# Designing an antibody Fv against cold shock-like protein CspE

The target, CspE from Priestia: MSKHKGTVKSFNQSKGSGSITPEDGSKEVFVHSNAIDHEEYKNLSEGQKVEFEIQEGAKGPSAIKVHPVD

The starting Fv, with VH and VL each numbered sequentially: VH: EVQLQESGPSLVKPSQTLSLTCSVTGDSITNDYWSWIRKFPGNKLEYMGYITNDGDTRYHPSLKSRISITRDTSKNQYYLQLNSVTTEDTATYYCASLFDFVWGAGTTVTVSS VL: DIVLTQSPATLSVTPGDSVSLSCRASQSVNDLLHWYQQKSHESPRLLIKYASDLQSGIPSRFSGSGSGTDFTLSINSVETEDFGMYFCQQEAEFPMTFGGGTKLEIK

The predicted pose of the binder on its target:
């Protein structure tokens, strides 16, 4: 289980994309609204704390299964 | 409504550099990853590479020695340079958004002496 | 590189027929497989993303199924506007690759 915690650095709601700064200090990862579980998590706000997994693939590392935490 | 449009020369001589521009409207290029894809005669598609929202690049291994993808965020444009072209580089070139799956109309480039 | 093999190469149908197009991957791509339509002199249009997710604005007569190595694009009751080329694309492994295409043409 590659669970990560981080903070949303930015999120553009009209485009549905942004970036997350991982808590462990690793490189920022891209997030797209289709990587947020279910419609309830489609929109993120700058400064929102999240849990997520990192998927390696042809698009490079990106955040999946993103959900808010407090 | 993200829209992408390719521009550049339609004829390039062998050994020269092919240079194309993708103009993006309706969104900032900092909000997605941006690709170049080409379609050869005979309908074969090849994914050439992409540039990330941060400006990092990834290139098809067969092109890595000849390809460069760059951007200018102030113009909302990104670019393809393909060095040392041969007739085998004759294709229709598309720019596309990687996470939104939106493609430009394509521009046909013929490499011929 | 992951090879995507599409079959049949050409599919001749009458409007109103229902059809299935196959895409097979040389190794598992999980659900990281997309379907595009390209008509003559047009850019490719995304139909299905992630094996089964219908793209916004695409008619519901289109659907996708499969995972791993075997994928199917289905068109229920083909309409005249559906004739053209269909491509699958994987994004599981770089370089991303496309299938050779299936031409859907009028019988």

All structures and changes in binding described here are computed predictions, unconfirmed by measurement.

## Round 1

VH Asn53, in CDR-H2, packs against the target's Phe30. VL Glu91, in CDR-L3, forms a salt bridge with the target's Lys59 and a backbone hydrogen bond with its Ala58. With aspartate in place of Asn53 and serine in place of Glu91, would predicted binding get stronger?

No, it would weaken greatly. No reliable pose emerges, so any reason is an inference: serine cannot pair with lysine's charge, and aspartate may suit an aromatic surface poorly. The starting design stays.

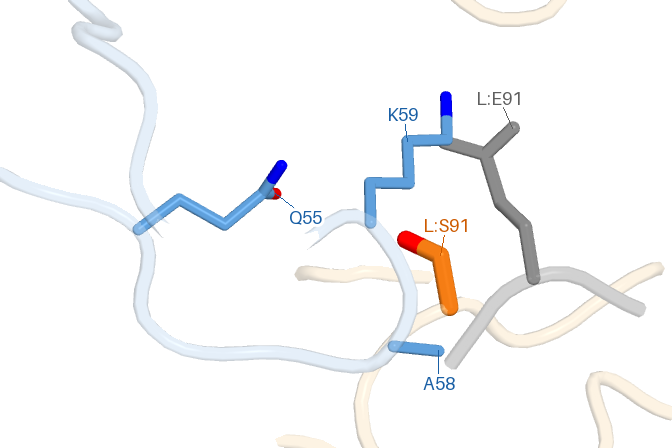
Serine in place of VL Glu91 near the target's Gln55, Ala58 and Lys59, with the old side chain gray, the new one orange and target residues blue. Each close-up shows one of several predicted models, with close polar atoms joined by dashes; the text goes by what most predictions agree on, which may be fewer bonds.

## Round 2

In CDR-H3, VH Leu98 grips the target's Lys59, and VH Phe99 touches its Phe30, His32 and Lys59. Will phenylalanine in place of Leu98 and leucine in place of Phe99 let the binder engage more strongly?

No, less strongly, by prediction, and the pose is uncertain. The swap preserves hydrophobicity, so the ring's position probably matters.

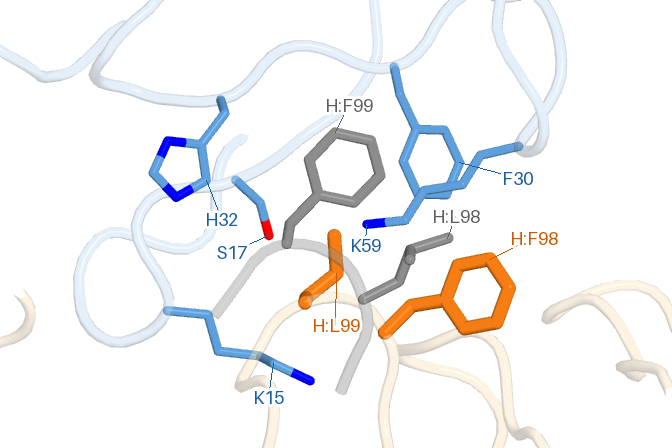
Phenylalanine at VH 98 and leucine at VH 99, with the target's Phe30, His32 and Lys59.

## Round 3

VH Tyr33, in CDR-H1, rests on the target's Phe30. VH Asp100, in CDR-H3, pairs with its Lys15 and hydrogen-bonds to its His32. Do histidine in place of Tyr33 and glutamate in place of Asp100 strengthen the hold?

No, predicted binding stays roughly where it was. His33 trades the ring contact for a hydrogen bond to the target's Lys59 backbone, while Glu100 keeps His32 but loses Lys15. Gains and losses seem to cancel, and neither substitution is kept.

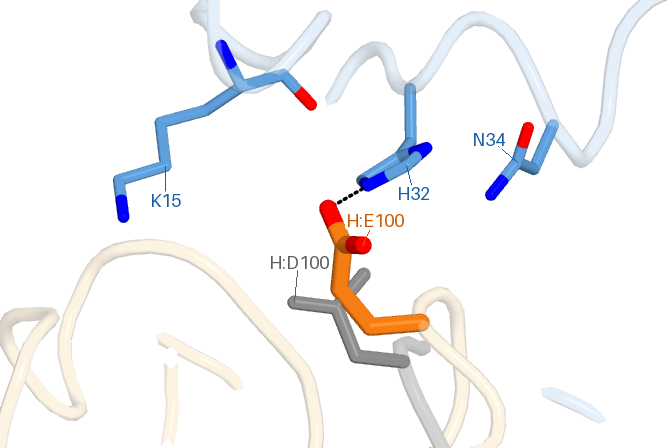
Glutamate in place of VH Asp100, with the target's Lys15, His32 and Asn34.

## Round 4

VH Tyr33 and Asn53 both touch the target's Phe30. Does a variant with histidine in place of Tyr33 and phenylalanine in place of Asn53 show enhanced affinity?

Yes, predicted affinity is greatly enhanced. Both new rings pack against the target's Phe30, and Phe53 also reaches its Ser19. Covering more of this strand surface with an aromatic side chain plausibly helps, though the two effects cannot be separated. This becomes the best design so far.

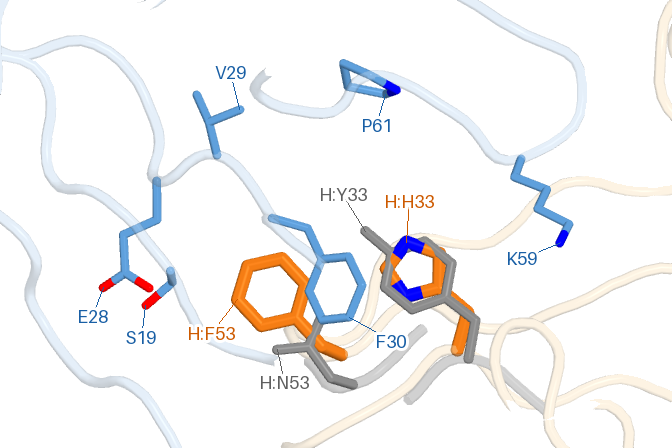
Histidine at VH 33 and phenylalanine at VH 53, with the target's Ser19, Glu28, Phe30 and Lys59.

## Round 5

VH Phe101, in CDR-H3, grazes the target's Lys59, while VL Gln55, in CDR-L2, has no lasting contact. With tyrosine in place of Phe101 and glutamate in place of Gln55, would binding get stronger?

No, modelled binding would stay about the same. Tyr101 hydrogen-bonds to the target's Lys59, and Glu55 remains uninvolved. Another bond to an already well-engaged lysine may add little, and neither substitution is kept.

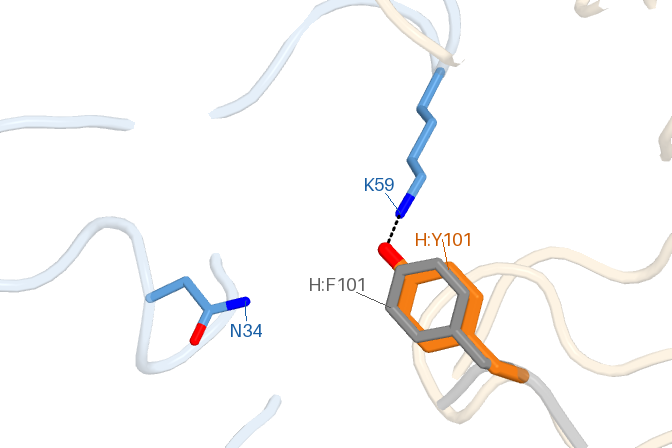
Tyrosine in place of VH Phe101, with the target's Asn34 and Lys59.

## Round 6

VH Asp100 bonds with the target's Lys15 and His32, and VL framework residue Lys49 brushes its Asn34. Will glycine in place of Asp100 and arginine in place of Lys49 tighten the engagement?

No, it is predicted to loosen. Gly100 makes no lasting contact, and Arg49 stays marginal. Losing the carboxylate's salt bridge and hydrogen bond is the likelier cause.

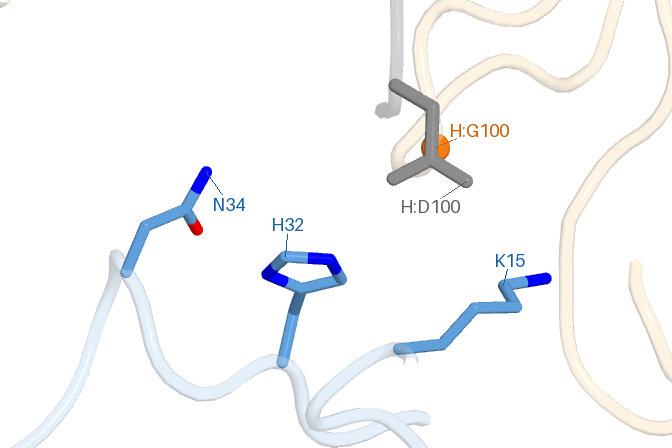
Glycine in place of VH Asp100, with the target's Lys15, His32 and Asn34.

## Round 7

VH Asp100 still links the target's Lys15 and His32, while VL Phe94, in CDR-L3, covers its Ala58. Do glutamate in place of Asp100 and aspartate in place of Phe94 strengthen binding?

No, computed binding gets weaker. Glu100 keeps only the bond to the target's His32, and Asp94 sets a charge against its nonpolar Ala58. Since Glu100 appeared without net loss in round 3, suspicion leans toward Asp94.

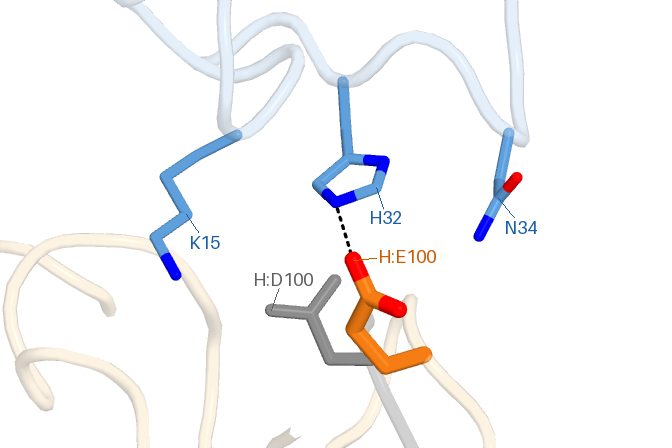
Glutamate in place of VH Asp100 near the target's Lys15, His32 and Asn34.

## Round 8

VH Phe53 lies across the target's Ser19 and Phe30, while VL Asp53, in CDR-L2, has no stable partner. Do serine in place of Phe53 and glutamate in place of Asp53 enhance affinity over the best design so far?

No, predicted affinity is diminished. Ser53 loses contact, VH His33 leaves the target's Phe30, and VH Asp54 sits near the like-charged target Glu28. VL Glu53 only skims the target. The missing ring may have steadied its neighbours.

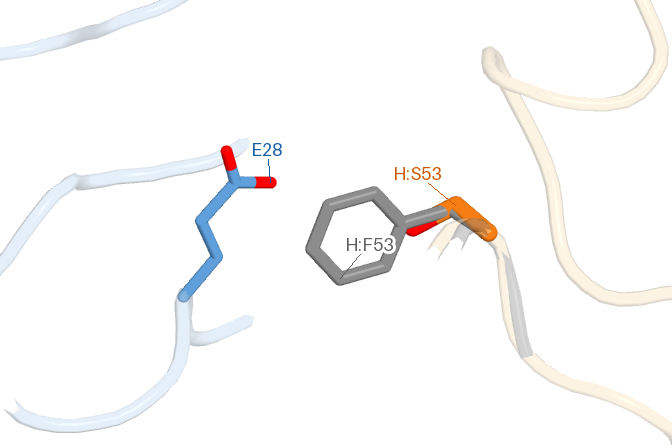
Serine in place of VH Phe53 near the target's Glu28, with the old binder overlaid on the new pose.

## Round 9

VH His33 contacts the target's Phe30, and VL Glu91 pairs with its Lys59. If the binder carried phenylalanine in place of His33 and tryptophan in place of Glu91, would binding get stronger?

No, it is predicted to weaken sharply, with no dependable pose. Position 33 has already accommodated a large tyrosine, so replacing the salt-bridging glutamate with a bulky ring seems the likelier problem.

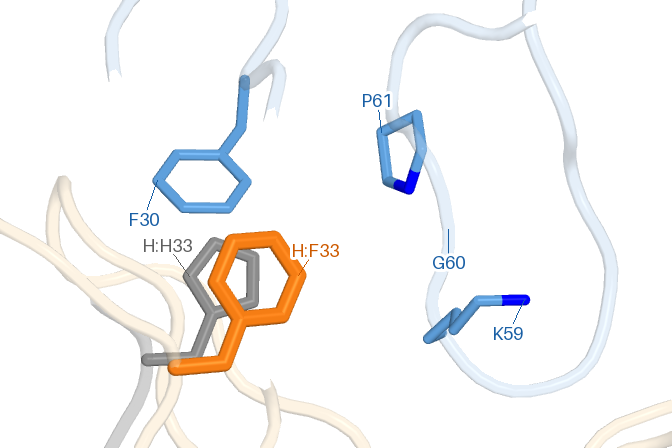
Phenylalanine in place of VH His33, with the target's Phe30, Lys59, Gly60 and Pro61.

## Round 10

VL Phe94 and Met96, both in CDR-L3, press against the target's Ala58. Will isoleucine in place of Phe94 and asparagine in place of Met96 let the binder engage more strongly?

No, far less strongly in the model. Ile94 still meets the target's Ala58, but Asn96 hardly does. Despite new contacts elsewhere, VH Arg58 loses its hydrogen bonds to the backbone of the target's Gly57 and Ala58. This loop probably needs large nonpolar side chains to seat it.

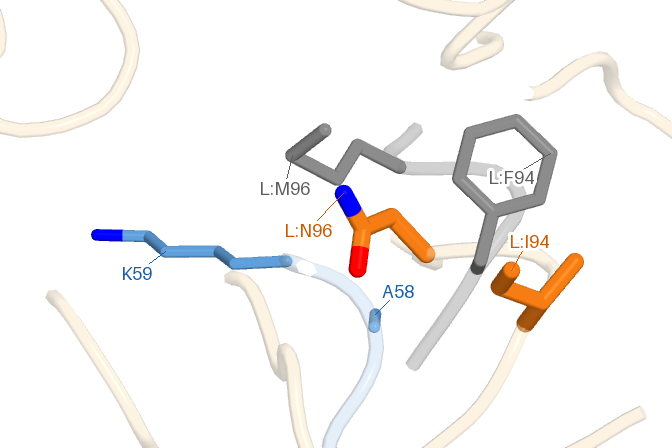
Isoleucine at VL 94 and asparagine at VL 96, with the target's Ala58 and Lys59.

## Round 11

VH Tyr50, in CDR-H2, lies against the target's Lys59 and hydrogen-bonds to the backbone of its Ala58 and Gly60. VH Phe101 grazes the same lysine. Do histidine in place of Tyr50 and asparagine in place of Phe101 strengthen the hold?

No, predicted binding gets weaker. His50 retains the packing but neither hydrogen bond, and Asn101 loses touch. Histidine probably cannot reach as far as tyrosine's hydroxyl.

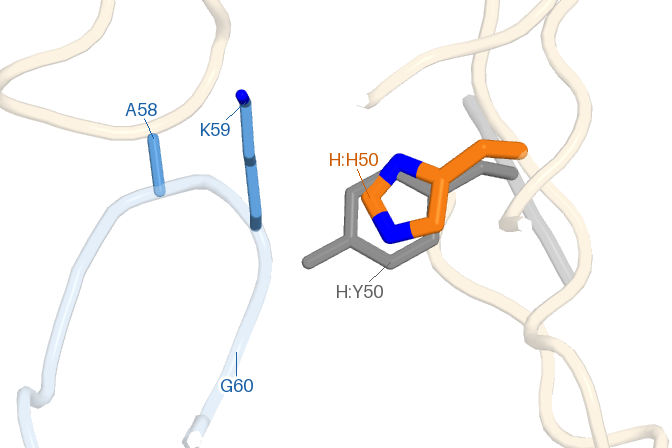
Histidine in place of VH Tyr50, with the target's Ala58, Lys59 and Gly60.

## Round 12

VH Asp32, in CDR-H1, just reaches the target's Phe30, and VL Glu91 forms its salt bridge to the target's Lys59. Do methionine in place of Asp32 and asparagine in place of Glu91 enhance affinity?

No, predicted affinity is greatly diminished. Met32 packs against the target's Phe30, but neutral Asn91 touches its Lys59 without a salt bridge, and VH Arg58 and Leu98 each lose a hydrogen bond to that loop. Serine, tryptophan and asparagine at VL 91 all accompany large losses, suggesting that the charge matters.

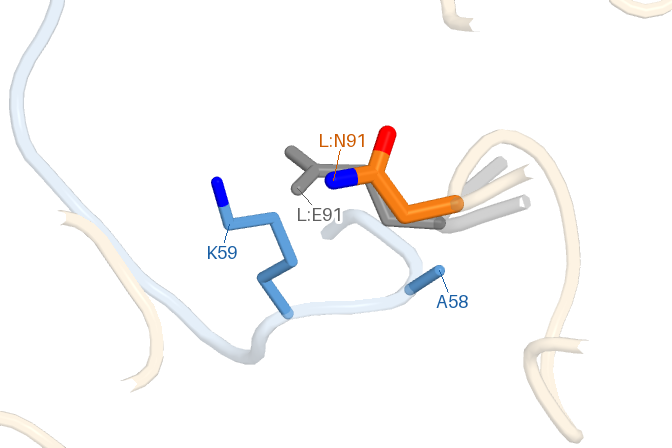
Asparagine in place of VL Glu91, with the target's Ala58 and Lys59.

## Round 13

VH Phe53 covers the target's Ser19 and Phe30, while VL Asp31, in CDR-L1, makes no lasting contact. With aspartate in place of Phe53 and asparagine in place of Asp31, would binding get stronger?

No, computed binding would weaken instead, despite new hydrogen bonds elsewhere. VH Asp53 keeps the target's Phe30 but loses its Ser19, and Asn31 stays clear. A small acid probably suits this aromatic patch poorly, especially near the target's Glu28.

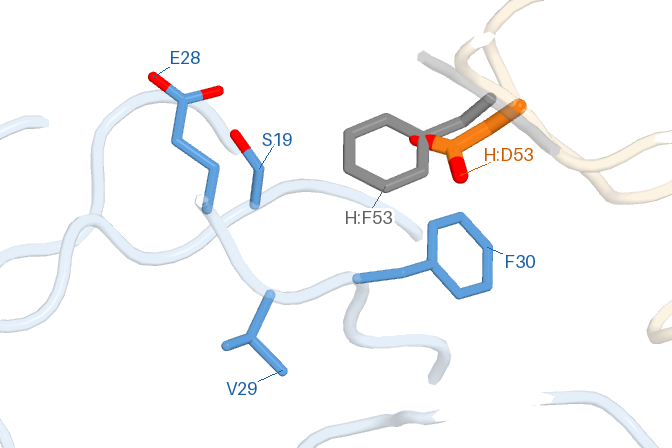
Aspartate in place of VH Phe53, with the target's Ser19, Glu28, Val29 and Phe30.

## Round 14

Neither VL Asn30 nor Asp31, in CDR-L1, touches the target consistently. Will arginine in place of Asn30 and histidine in place of Asp31 let the binder engage more strongly?

Yes, more strongly, by prediction. Arg30 makes no lasting contact and His31 only brushes the target's Ile36. However, VL Leu32 now packs against that isoleucine, and VL Tyr50 engages the target's Ala35 and Asn34 backbone. The effect looks indirect: a more positive loop may settle closer to a target stretch that includes Asp37. Both substitutions carry forward into the new best design so far.

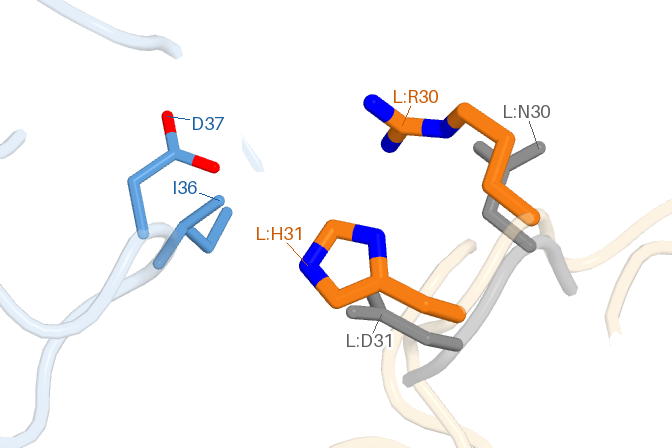
Arginine at VL 30 and histidine at VL 31, with the target's Ile36 and Asp37.

## Round 15

VH Asp27, in CDR-H1, rests against the target's Lys15, and VL His31 brushes its Ile36. Do tryptophan in place of Asp27 and arginine in place of His31 strengthen the hold?

No, modelled binding gets weaker. Trp27 still touches the target's Lys15, but Arg31 loses contact, and VL Tyr50 gives up a hydrogen bond to the target's Ile36 backbone. Either that slippage or the loss of an acid beside lysine could be responsible.

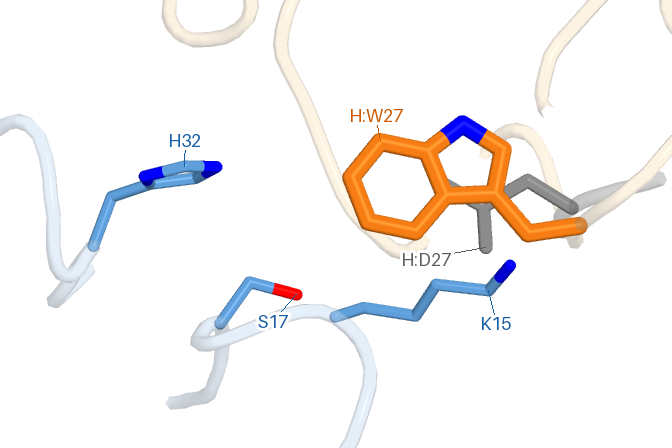
Tryptophan in place of VH Asp27, with the target's Lys15, Ser17 and His32.

## Round 16

VH Phe53 now spans the target's Ser19, Glu28 and Phe30. VH Arg58, also in CDR-H2, hydrogen-bonds to the backbone of the target's Gly57 and Ala58. Do valine in place of Phe53 and serine in place of Arg58 enhance affinity?

No, predicted affinity is greatly diminished. Neither new residue holds a contact, the pose shifts, and VH Phe99 loses the target's Asn34 and Ala35. Both side chains are probably too short to anchor CDR-H2.

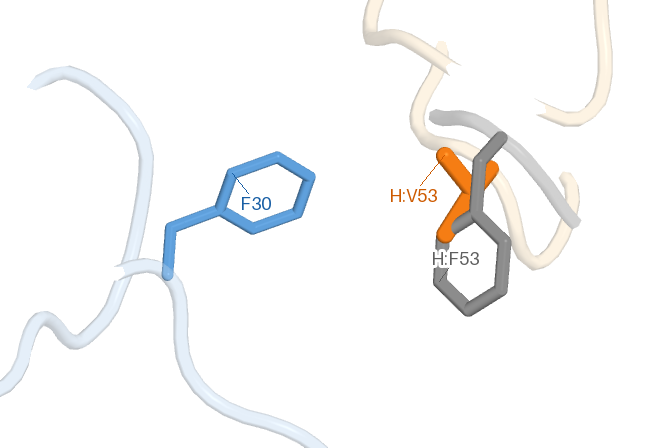
Valine in place of VH Phe53 near the target's Phe30, with the old binder overlaid on the new pose.

## Round 17

VH Phe99 sits among the target's Phe30, His32, Ala35 and Lys59, with a backbone hydrogen bond to its Asn34. VL Phe94 covers the target's Ala58. With serine in place of Phe99 and valine in place of Phe94, would binding get stronger?

No, it is expected to weaken greatly. Ser99 makes only glancing contacts. Val94 still meets the target's Ala58, but VH Arg58 loses both backbone bonds. Removing the central ring likely leaves a gap, and the smaller valine may compound the loss.

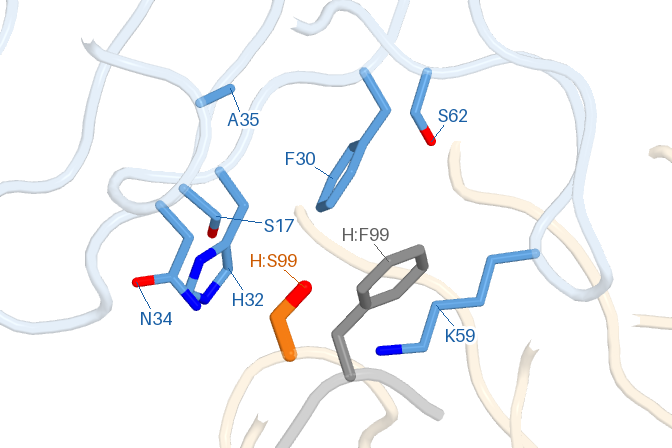
Serine in place of VH Phe99, with the target's Phe30, His32, Asn34, Ala35 and Lys59.

## Round 18

VL His31 brushes the target's Ile36, and VL Phe94 packs against its Ala58. Will valine in place of His31 and threonine in place of Phe94 tighten the engagement?

No, it is predicted to loosen. Both new residues touch only lightly, and VH Arg58 again loses its backbone bonds, as it did with isoleucine or valine at VL 94. Phe94 may help hold the target's loop within that arginine's reach. Neither substitution is kept.

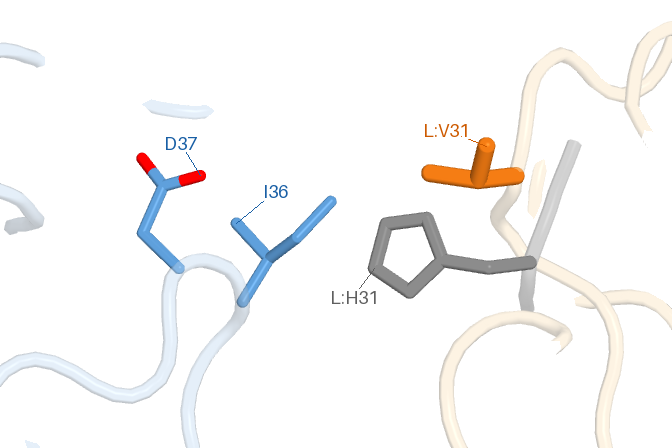
Valine in place of VL His31, with the target's Ile36 and Asp37.

## What the predictions favor

The best design overall comes from round 14 and carries VH His33 and Phe53 with VL Arg30 and His31. It is predicted to bind far better than the start, with moderate confidence in its interface.

Its sequences: VH: EVQLQESGPSLVKPSQTLSLTCSVTGDSITNDHWSWIRKFPGNKLEYMGYITFDGDTRYHPSLKSRISITRDTSKNQYYLQLNSVTTEDTATYYCASLFDFVWGAGTTVTVSS VL: DIVLTQSPATLSVTPGDSVSLSCRASQSVRHLLHWYQQKSHESPRLLIKYASDLQSGIPSRFSGSGSGTDFTLSINSVETEDFGMYFCQQEAEFPMTFGGGTKLEIK

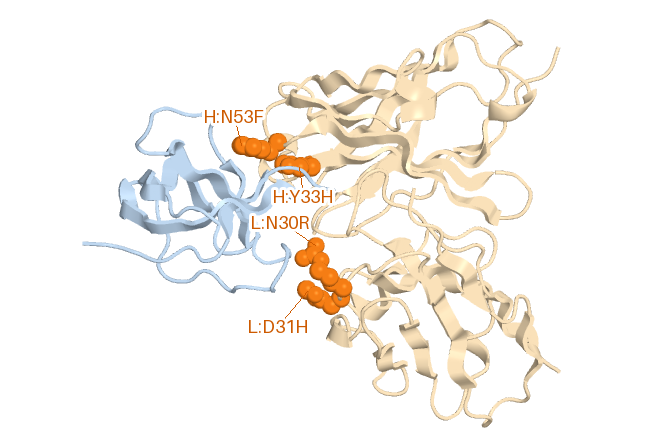
The whole final complex, with the target pale blue, the binder pale orange and side chains that differ from the start as orange spheres.

Substitutions came in pairs, so individual preferences remain inferences. Around the target's Phe30 and His32, the predictions favor rings: phenylalanine at VH 53 and 99, supported by histidine at VH 33.

For the target's Gly57 to Gly60 loop, they favor VL Glu91 pairing with Lys59, VH Tyr50 and Arg58 bonding to the backbone, and nonpolar packing from VH Leu98 and VL Phe94 and Met96.

At the edges, they favor acids at VH 27 and 100, facing the target's Lys15 and His32, while VH Asp54 and Asp56 pair with its Lys27. Arginine and histidine at VL 30 and 31 seem to help VL Leu32 and Tyr50 meet the target's Asn34 to His38 stretch.

The predictions argue against shrinking the aromatic anchors, removing the charge at VL 91, shortening the side chains that reach the target's backbone, and placing small polar residues against its Ala58.